The target is an archaeal adenylate kinase (UniProt Q9V1V9). The site of interest is a stretch of helices and connecting loops, where hydrophobic side chains lie among charged ones.

Target sequence: MSFVVIITGIPGVGKSTITRLALQRTKAKFKLINFGDLMFEEAVKAGLVNHRDEMRKLPLEIQRDLQMKVAKKISEMARQQPILLDTHATIKTPHGYLLGLPYEVIKTLNPNFIVIIEATPSEILGRRLRDLKRDRDVETEEQIQRHQDLNRAAAIAYAMHSNALIKIIENHEDKGLEEAVNELVEILDLAVKEYA

The binder is an antibody Fv, and it starts as: VH: QVQLVQSGAEVKKPGASVKVSCETSGYTFTSYGISWVRQAPGHGLEWMGWISAYNGNTNYAQKLQGRVTMTTDTSTSTAYMELRSLRSDDTAVYYCARDRFYYYGMDVWGQGTLVTVSS VL: DIQMTQSPSSVSASVGDRVTITCRASQGISSWLAWFQHKPGKAPKLLIYAASSLQSGVPSRFSGSGSGTDFTLTISSLQPEDFATYYCQQADSWPYTFGQGTRLEIK

Predicted starting complex, target first:
Amino acid sequence: MSFVVIITGIPGVGKSTITRLALQRTKAKFKLINFGDLMFEEAVKAGLVNHRDEMRKLPLEIQRDLQMKVAKKISEMARQQPILLDTHATIKTPHGYLLGLPYEVIKTLNPNFIVIIEATPSEILGRRLRDLKRDRDVETEEQIQRHQDLNRAAAIAYAMHSNALIKIIENHEDKGLEEAVNELVEILDLAVKEYA
Amino acid sequence: QVQLVQSGAEVKKPGASVKVSCETSGYTFTSYGISWVRQAPGHGLEWMGWISAYNGNTNYAQKLQGRVTMTTDTSTSTAYMELRSLRSDDTAVYYCARDRFYYYGMDVWGQGTLVTVSS
Amino acid sequence: DIQMTQSPSSVSASVGDRVTITCRASQGISSWLAWFQHKPGKAPKLLIYAASSLQSGVPSRFSGSGSGTDFTLTISSLQPEDFATYYCQQADSWPYTFGQGTRLEIK
């Protein structure tokens, strides 16, 4: 009696818009959760941080313990209503890519689906360049391709540990938004049977 | 091998202070907290407070607020608990415990320190 | 402060018996509950964390269940070495609080 959908995609794929529209149209009453937001809430409650920018400075062991607590909390919430979990499958660092969800976290979340929102590298780059809040580090189209490929590989690894189904949803420039939203709604509507 | 070793038993008069040490080994001291728990004769376990070895933040049981100070020394991987203005009802065995307070709890404990407060 | 109430206060049982100890929180604590075993002259020992997760090195005859406000520690087949006092403890919010303890005596 739980239904958890992980939704991921690198910055610029249009994930936020697709998520908002799908939640408006689905028959199921999903709770949208950002994993990082819940981690921050727990860290503040525990007295570990006062501001969000301190989160990345926490020792790795503390970050792992926070991840486990948040995963358990999400699992408990999922017993009462379906969860759409917005999180990063990978995190870029100066020394490589870090997998965002360790094995024990994925096992605890036990997702039914991992949905990957993708777009072409040129579409992603175009969207990033129009964003006035974007960071100083602009990836090339080749780097965007590699990042999207690694994000997909991370999602496959997560699915292997949870038996989640993987769904890749393409968000193309013309009419692709409407199709992407409909594909996500079809997945979300599956939750109606689990909570009827 | 994770180990917490506490200082020896103490006998104190009412009004004095006691400082109990808890020397840790076998893990990264600054990644976890230390909780202090006591048990008076004939009573159950009572949580006294917690300190983060990462940033020194503390949280104390309300009834002890103002009388207790918890500190750490990262160079020696040691936690300290000081209890001031001692009373006879502070007679207890005092424990330190490594606290992974989120998910894993107080998983490794010190051997205990008997503090006797008598006139 | 969150009050933790254990039941029963004491229990006498024979080797091989199934023993159940309950713990009730005064408000919801989700699954942030631990169980400890405490023997005279020794430090407390963590048995169960996060309501149902068995601590490494603890025999599988120990199990925990519950969420919200009602929690249970079960010993499926009591052994002579299980004579001890058992405590529940909430770790949901400051200050942490213990139950009053349940004394388990072997007949």

All structures and binding outcomes here are computed predictions, not measurements. Binder residues carry HC for the heavy chain or LC for the light chain, and unmarked residues are the target's. Numbering runs sequentially along each chain. Each step is compared with the reference, the best design so far.

Would LC Trp94 to Phe and LC Tyr96 to Trp tighten or loosen the grip on the target? Tighten it, the prediction says, and both are kept. The starting design cannot be placed reliably on the target. With these CDR-L3 mutations a pose emerges, in which LC Phe94 grazes Ala46 and LC Trp96 makes no lasting contact. So little contact does not explain the gain.

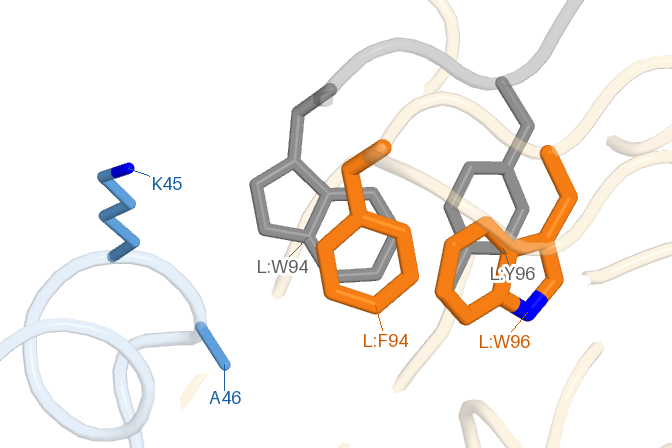
LC Trp94 to Phe and LC Tyr96 to Trp, with old side chains in gray, new ones in orange, and the target's Lys45 and Ala46 in blue. The close-ups each come from a single predicted structure, whose polar contacts are dashed; the text goes by what most predictions agree on, which may be fewer bonds.

True or false: HC Thr30 to Ile, with LC Trp96 back to Tyr, would boost affinity? False; predicted affinity goes down. HC Thr30, in CDR-H1, only brushes Pro59 in the reference, yet the mutant's whole pose becomes uncertain. LC Trp96 may support the binding loops indirectly, but either mutation could be responsible.

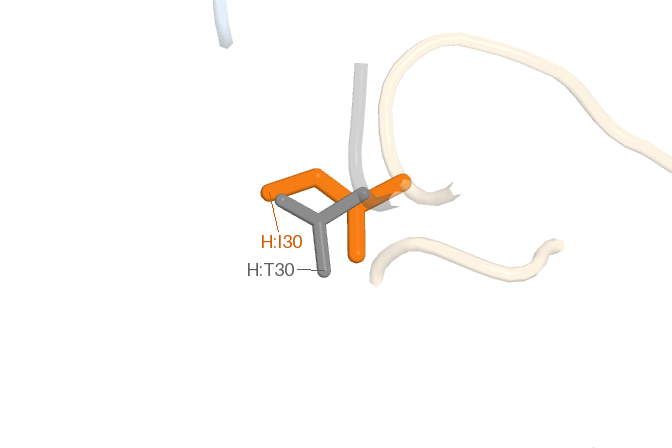
HC Thr30 to Ile, with no target residue close enough to draw.

Should we expect HC Gly33 to Leu, HC Ser52 to Thr, HC Phe101 to Leu and LC Ser31 to Asp to leave binding intact, or change it? Change it, much for the better in the prediction, and this becomes the reference. HC Leu33 rests against Ile62, where glycine had no side chain to offer, and HC Thr52 just reaches Leu48. In CDR-H3, HC Phe101 lay against Ala46, Leu48 and Asp65, while the smaller leucine settles on Asp65 and Leu66. LC Asp31 turns a glancing contact with Lys72 into a salt bridge.

CDR-H2 also rearranges its hydrogen bonds to the target's backbone, and HC Trp50 meets Ala46. Better hydrophobic fit and charge pairing plausibly both help, though no single mutation can take the credit.

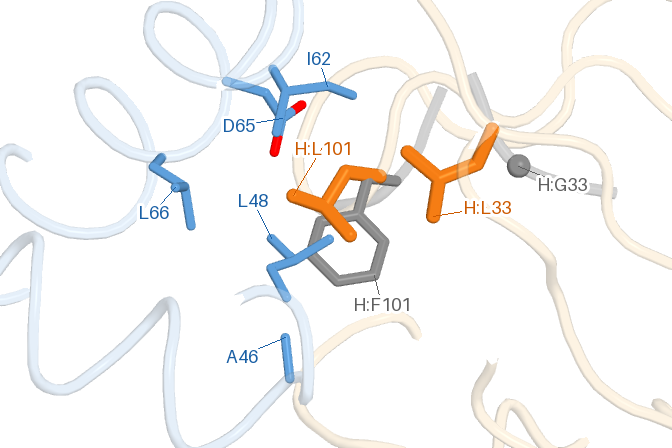
HC Phe101 to Leu and HC Gly33 to Leu, with the target's Ala46, Leu48, Ile62, Asp65 and Leu66.

Does binding survive HC Ser31 to Trp and HC Asn59 to Trp? Yes, predicted binding is about level, and the reference stays. HC Trp31 leans on Glu61, which serine only skimmed. HC Trp59 trades a hydrogen bond to the Ala46 backbone for packing on that residue. Meanwhile HC Trp50 leaves Ala46 and HC Asn57 loses its bond to Leu48, so gains and losses may cancel.

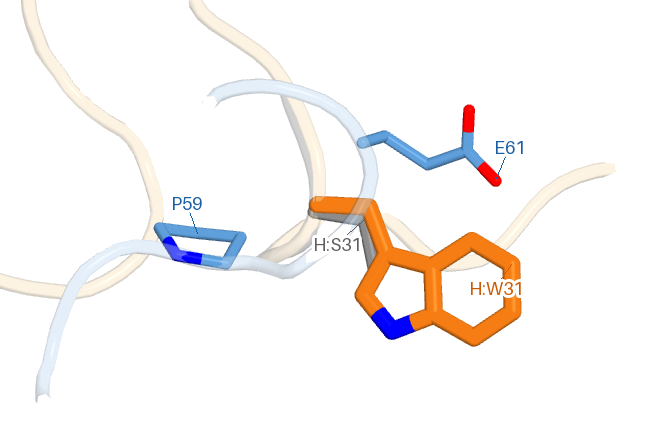
HC Ser31 to Trp beside the target's Pro59 and Glu61.

Would HC Ser31 to Thr alone tighten or loosen the modelled grip? Neither, likely. With its extra methyl group, this CDR-H1 residue sits against Glu61, but light contacts with Pro59 and Ile62 go, as does some CDR-H2 packing. More bulk here seems to buy little.

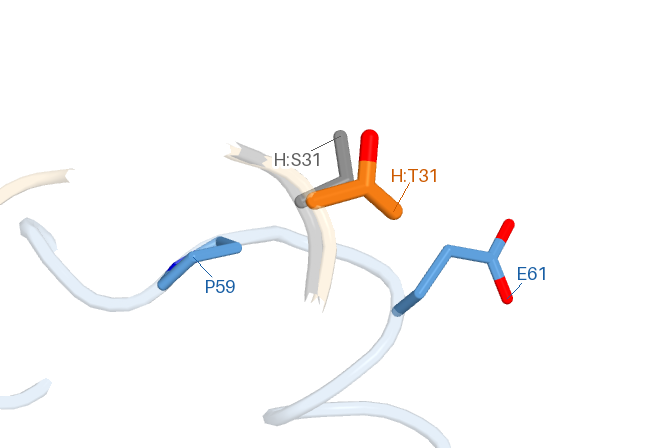
HC Ser31 to Thr beside the target's Pro59 and Glu61.

True or false: pairing HC Ser31 to Thr with LC Ser30 to Arg would raise affinity? False; computed affinity falls. In CDR-L1, LC Ser30 hydrogen-bonds to Glu76. Arginine makes that a salt bridge, but brings its positive charge close to Lys69 and Lys73, and HC Arg100 loses a salt bridge to Glu61. Since the threonine alone is neutral, suspicion falls on the arginine, perhaps because of repulsion in this particular pose.

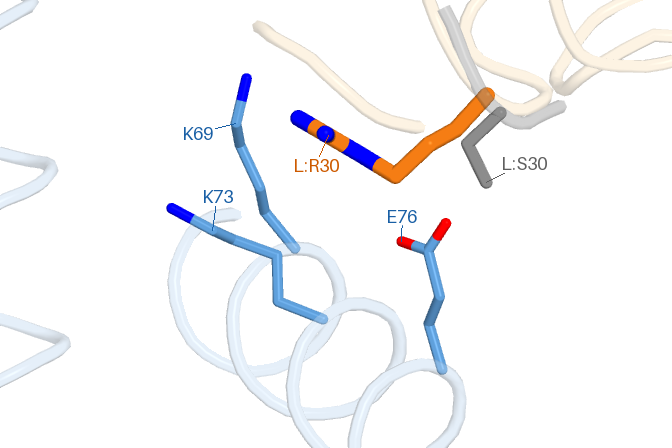
LC Ser30 to Arg among the target's Lys69, Lys73 and Glu76.

Should we expect HC Tyr54 to Phe, HC Asn57 to Arg and LC Ala50 to Asp to preserve binding, or change it? Change it, for the better by prediction, and all three carry forward. In CDR-H2, HC Tyr54 lay on Lys57 and Pro59, whereas phenylalanine, lacking the hydroxyl, nestles among the hydrophobic Leu58, Pro59 and Ile62. HC Arg57 stretches along Leu48 and Val49 and hydrogen-bonds to Asn50, while HC Asn55 takes over the bond to the Leu48 backbone. In CDR-L2, LC Asp50 forms a salt bridge with Lys72, which alanine hardly reached. Each change suits its surroundings, but their shares cannot be separated.

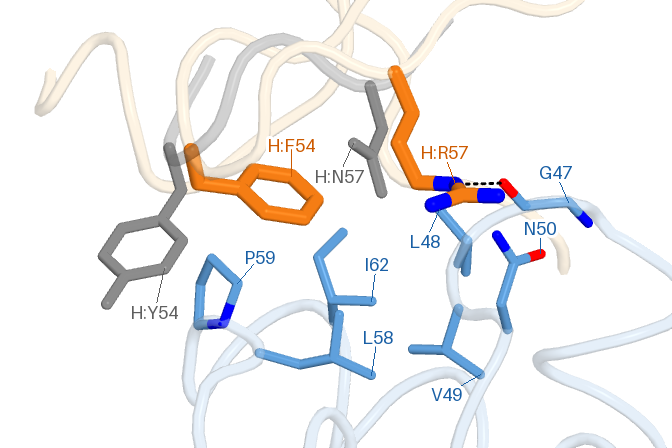
HC Asn57 to Arg and HC Tyr54 to Phe, with the target's Gly47 through Asn50, Leu58, Pro59 and Ile62.

Does binding come through HC Arg100 to Lys, HC Tyr104 to Lys and LC Ser30 to His intact? Yes, it is predicted to hold without improving. Both CDR-H3 positions touch Asp65 only lightly, before and after. LC His30 keeps the hydrogen bond to Glu76 and adds packing, possibly offset as LC Asp31 loses its salt bridge to Lys72 and LC Trp32 leaves Met68.

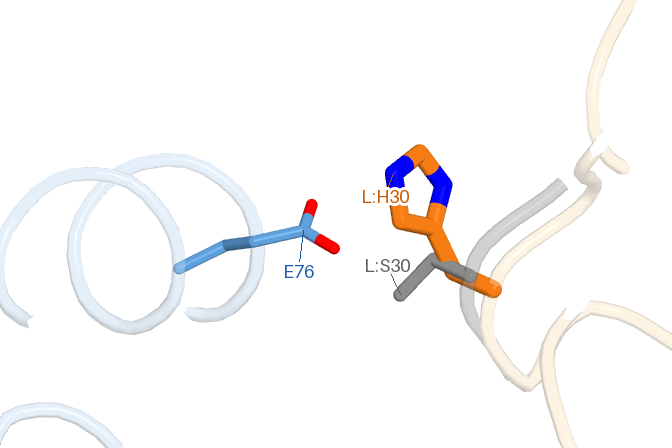
LC Ser30 to His beside the target's Glu76.

Would HC Tyr103 to His and LC Asp92 to Val tighten or loosen the grip? Probably neither, as modelled. Histidine gives up the tyrosine's contact with Met68, and valine cannot keep the aspartate's salt bridge to Lys69. Both positions still hydrogen-bond through their own backbones, to Asp65 and Lys69 respectively, which may be why they tolerate new side chains.

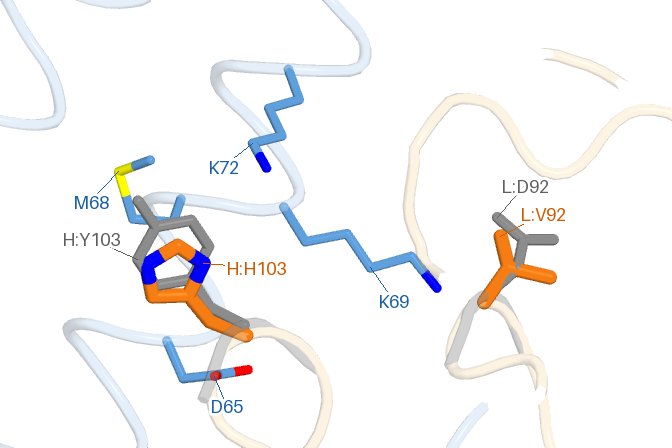
HC Tyr103 to His and LC Asp92 to Val, with the target's Asp65, Met68, Lys69 and Lys72.

True or false: HC Ala53 to Pro, HC Asn55 to Ser and LC Asp31 back to Ser would boost affinity? True, predicted affinity rises slightly, making this the reference. HC position 53 stays clear of the target, HC Ser55 drops the bond to Leu48, and LC Ser31 holds Lys72 by a hydrogen bond instead of a salt bridge. These contacts do not account for the gain, although proline might steady CDR-H2.

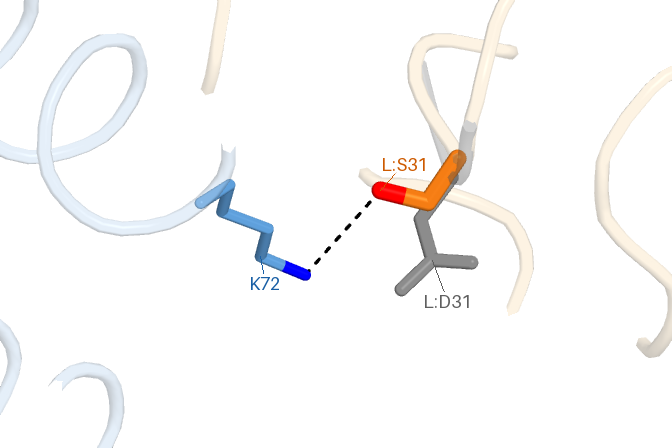
LC Asp31 to Ser beside the target's Lys72.

Should we expect HC Ser31 to Thr, LC Ser30 to Arg and LC Ala34 to Asn to leave binding intact, or change it? Leave it intact, according to the prediction. HC Thr31 replaces the hydrogen bond that serine now makes to Glu61 with packing, and LC position 34 has no stable contact either way. LC Arg30 again pairs with Glu76, this time without crowding the lysines. That may be why it is tolerated here, whether owing to the changed reference or to LC Asn34.

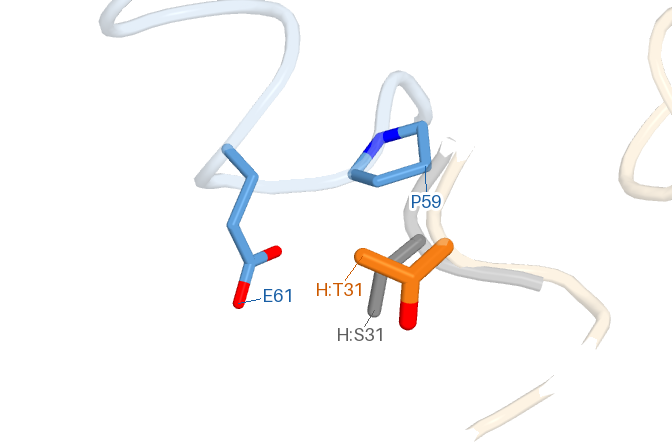
HC Ser31 to Thr, with the target's Pro59 and Glu61.

Does binding survive HC Ser31 to Thr with HC Tyr104 to His? Yes, computed binding is much the same. Threonine makes the same trade at Glu61, and HC position 104 goes from a backbone hydrogen bond with Asp65 to a faint touch. Elsewhere HC Leu33 slips off Ile62 while HC Tyr102 settles against Asp65, part of a reshuffle with no apparent net benefit.

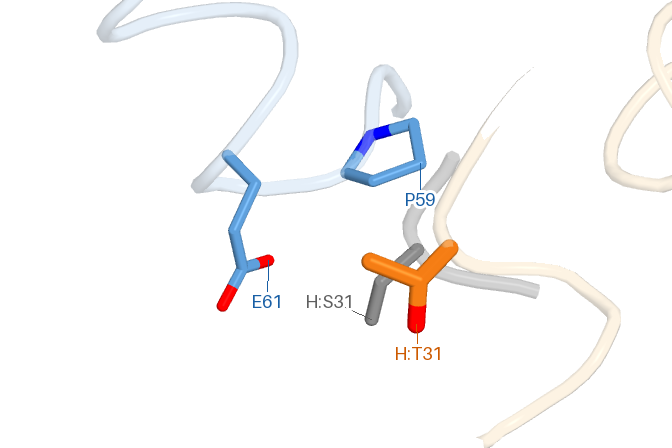
HC Ser31 to Thr near the target's Pro59 and Glu61.

Would HC Leu33 to Phe and LC Asp50 back to Ala tighten or loosen the grip? Loosen it, in the prediction. HC Phe33 keeps Ile62 and also reaches Leu48, but HC Trp50 loses its own hold on Leu48. Alanine removes the salt bridge to Lys72, and the one between LC Asp92 and Lys69 goes too. Lost charge pairing is a plausible cause, though the larger ring may share the blame.

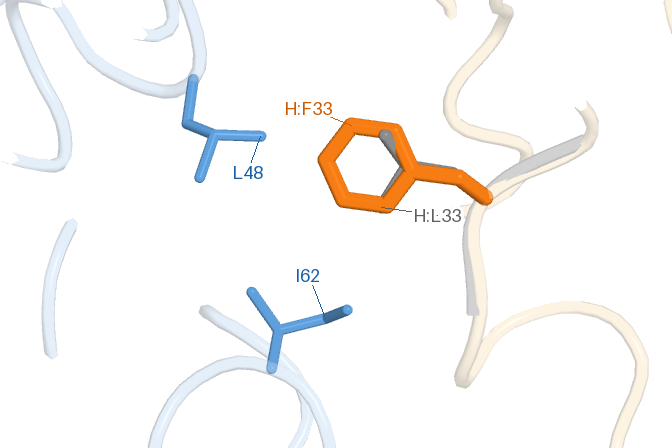
HC Leu33 to Phe with the target's Leu48 and Ile62.

True or false: HC Ser31 to Thr with LC Ser93 to Thr would raise affinity? False; predicted affinity stays level. HC Thr31 again packs against Glu61 in place of a hydrogen bond, and LC position 93, in CDR-L3, engages the target in neither form. HC Arg57 loses a salt bridge to Glu54 but gains a bond to the Gly47 backbone.

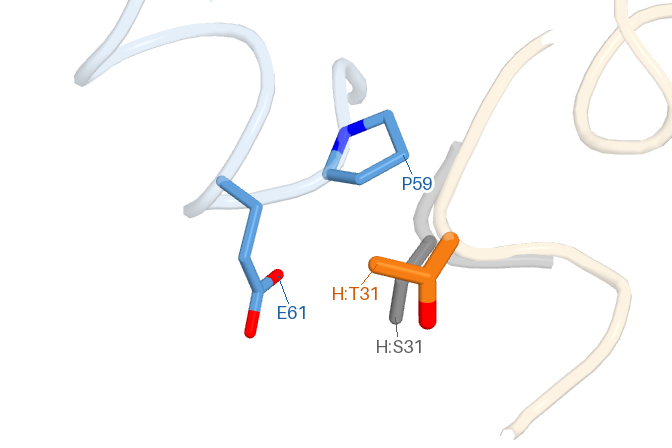
HC Ser31 to Thr alongside the target's Pro59 and Glu61.

The best design is therefore the reference set by HC Pro53, HC Ser55 and the restored LC Ser31. It also carries HC Leu33, HC Thr52, HC Phe54, HC Arg57, HC Leu101, LC Asp50, LC Phe94 and LC Trp96. It is predicted to bind far better than the start, with a confidently modelled interface.

Its sequence: VH: QVQLVQSGAEVKKPGASVKVSCETSGYTFTSYLISWVRQAPGHGLEWMGWITPFSGRTNYAQKLQGRVTMTTDTSTSTAYMELRSLRSDDTAVYYCARDRLYYYGMDVWGQGTLVTVSS VL: DIQMTQSPSSVSASVGDRVTITCRASQGISSWLAWFQHKPGKAPKLLIYDASSLQSGVPSRFSGSGSGTDFTLTISSLQPEDFATYYCQQADSFPWTFGQGTRLEIK

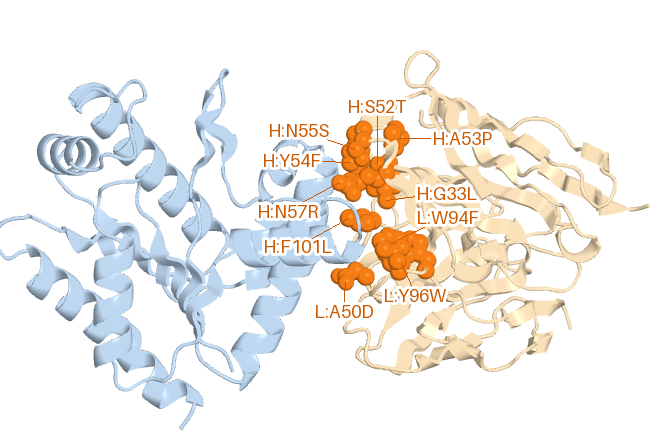
The whole final complex, with the target in pale blue, the binder in pale orange, and side chains that differ from the start as orange spheres.

So what does this target want? On the heavy chain, the predictions favor fitted hydrophobic side chains: HC Leu33 on Ile62, HC Phe54 on Leu58, Pro59 and Ile62, HC Trp50 on Leu48, and HC Leu101 and HC Tyr102 on Leu66. The long HC Arg57 lies along Leu48 and Val49 and pairs with Glu54. HC positions 102 to 104 hold Asp65 through their backbone, and the last two accept other side chains.

On the light chain, they favor acidic residues facing the lysines, with LC Asp50 at Lys72 and the more replaceable LC Asp92 at Lys69. The aromatic LC Trp32 lies across both lysines, and LC Phe94 covers Ala46. Small polar serines suffice at HC 31, LC 30 and LC 31.

Extra bulk at HC 31 earns no predicted gain. The predictions argue against positive charge close to Lys69 and Lys73, against enlarging HC Leu33 while removing LC Asp50, and against combining HC Ile30 with the loss of LC Trp96.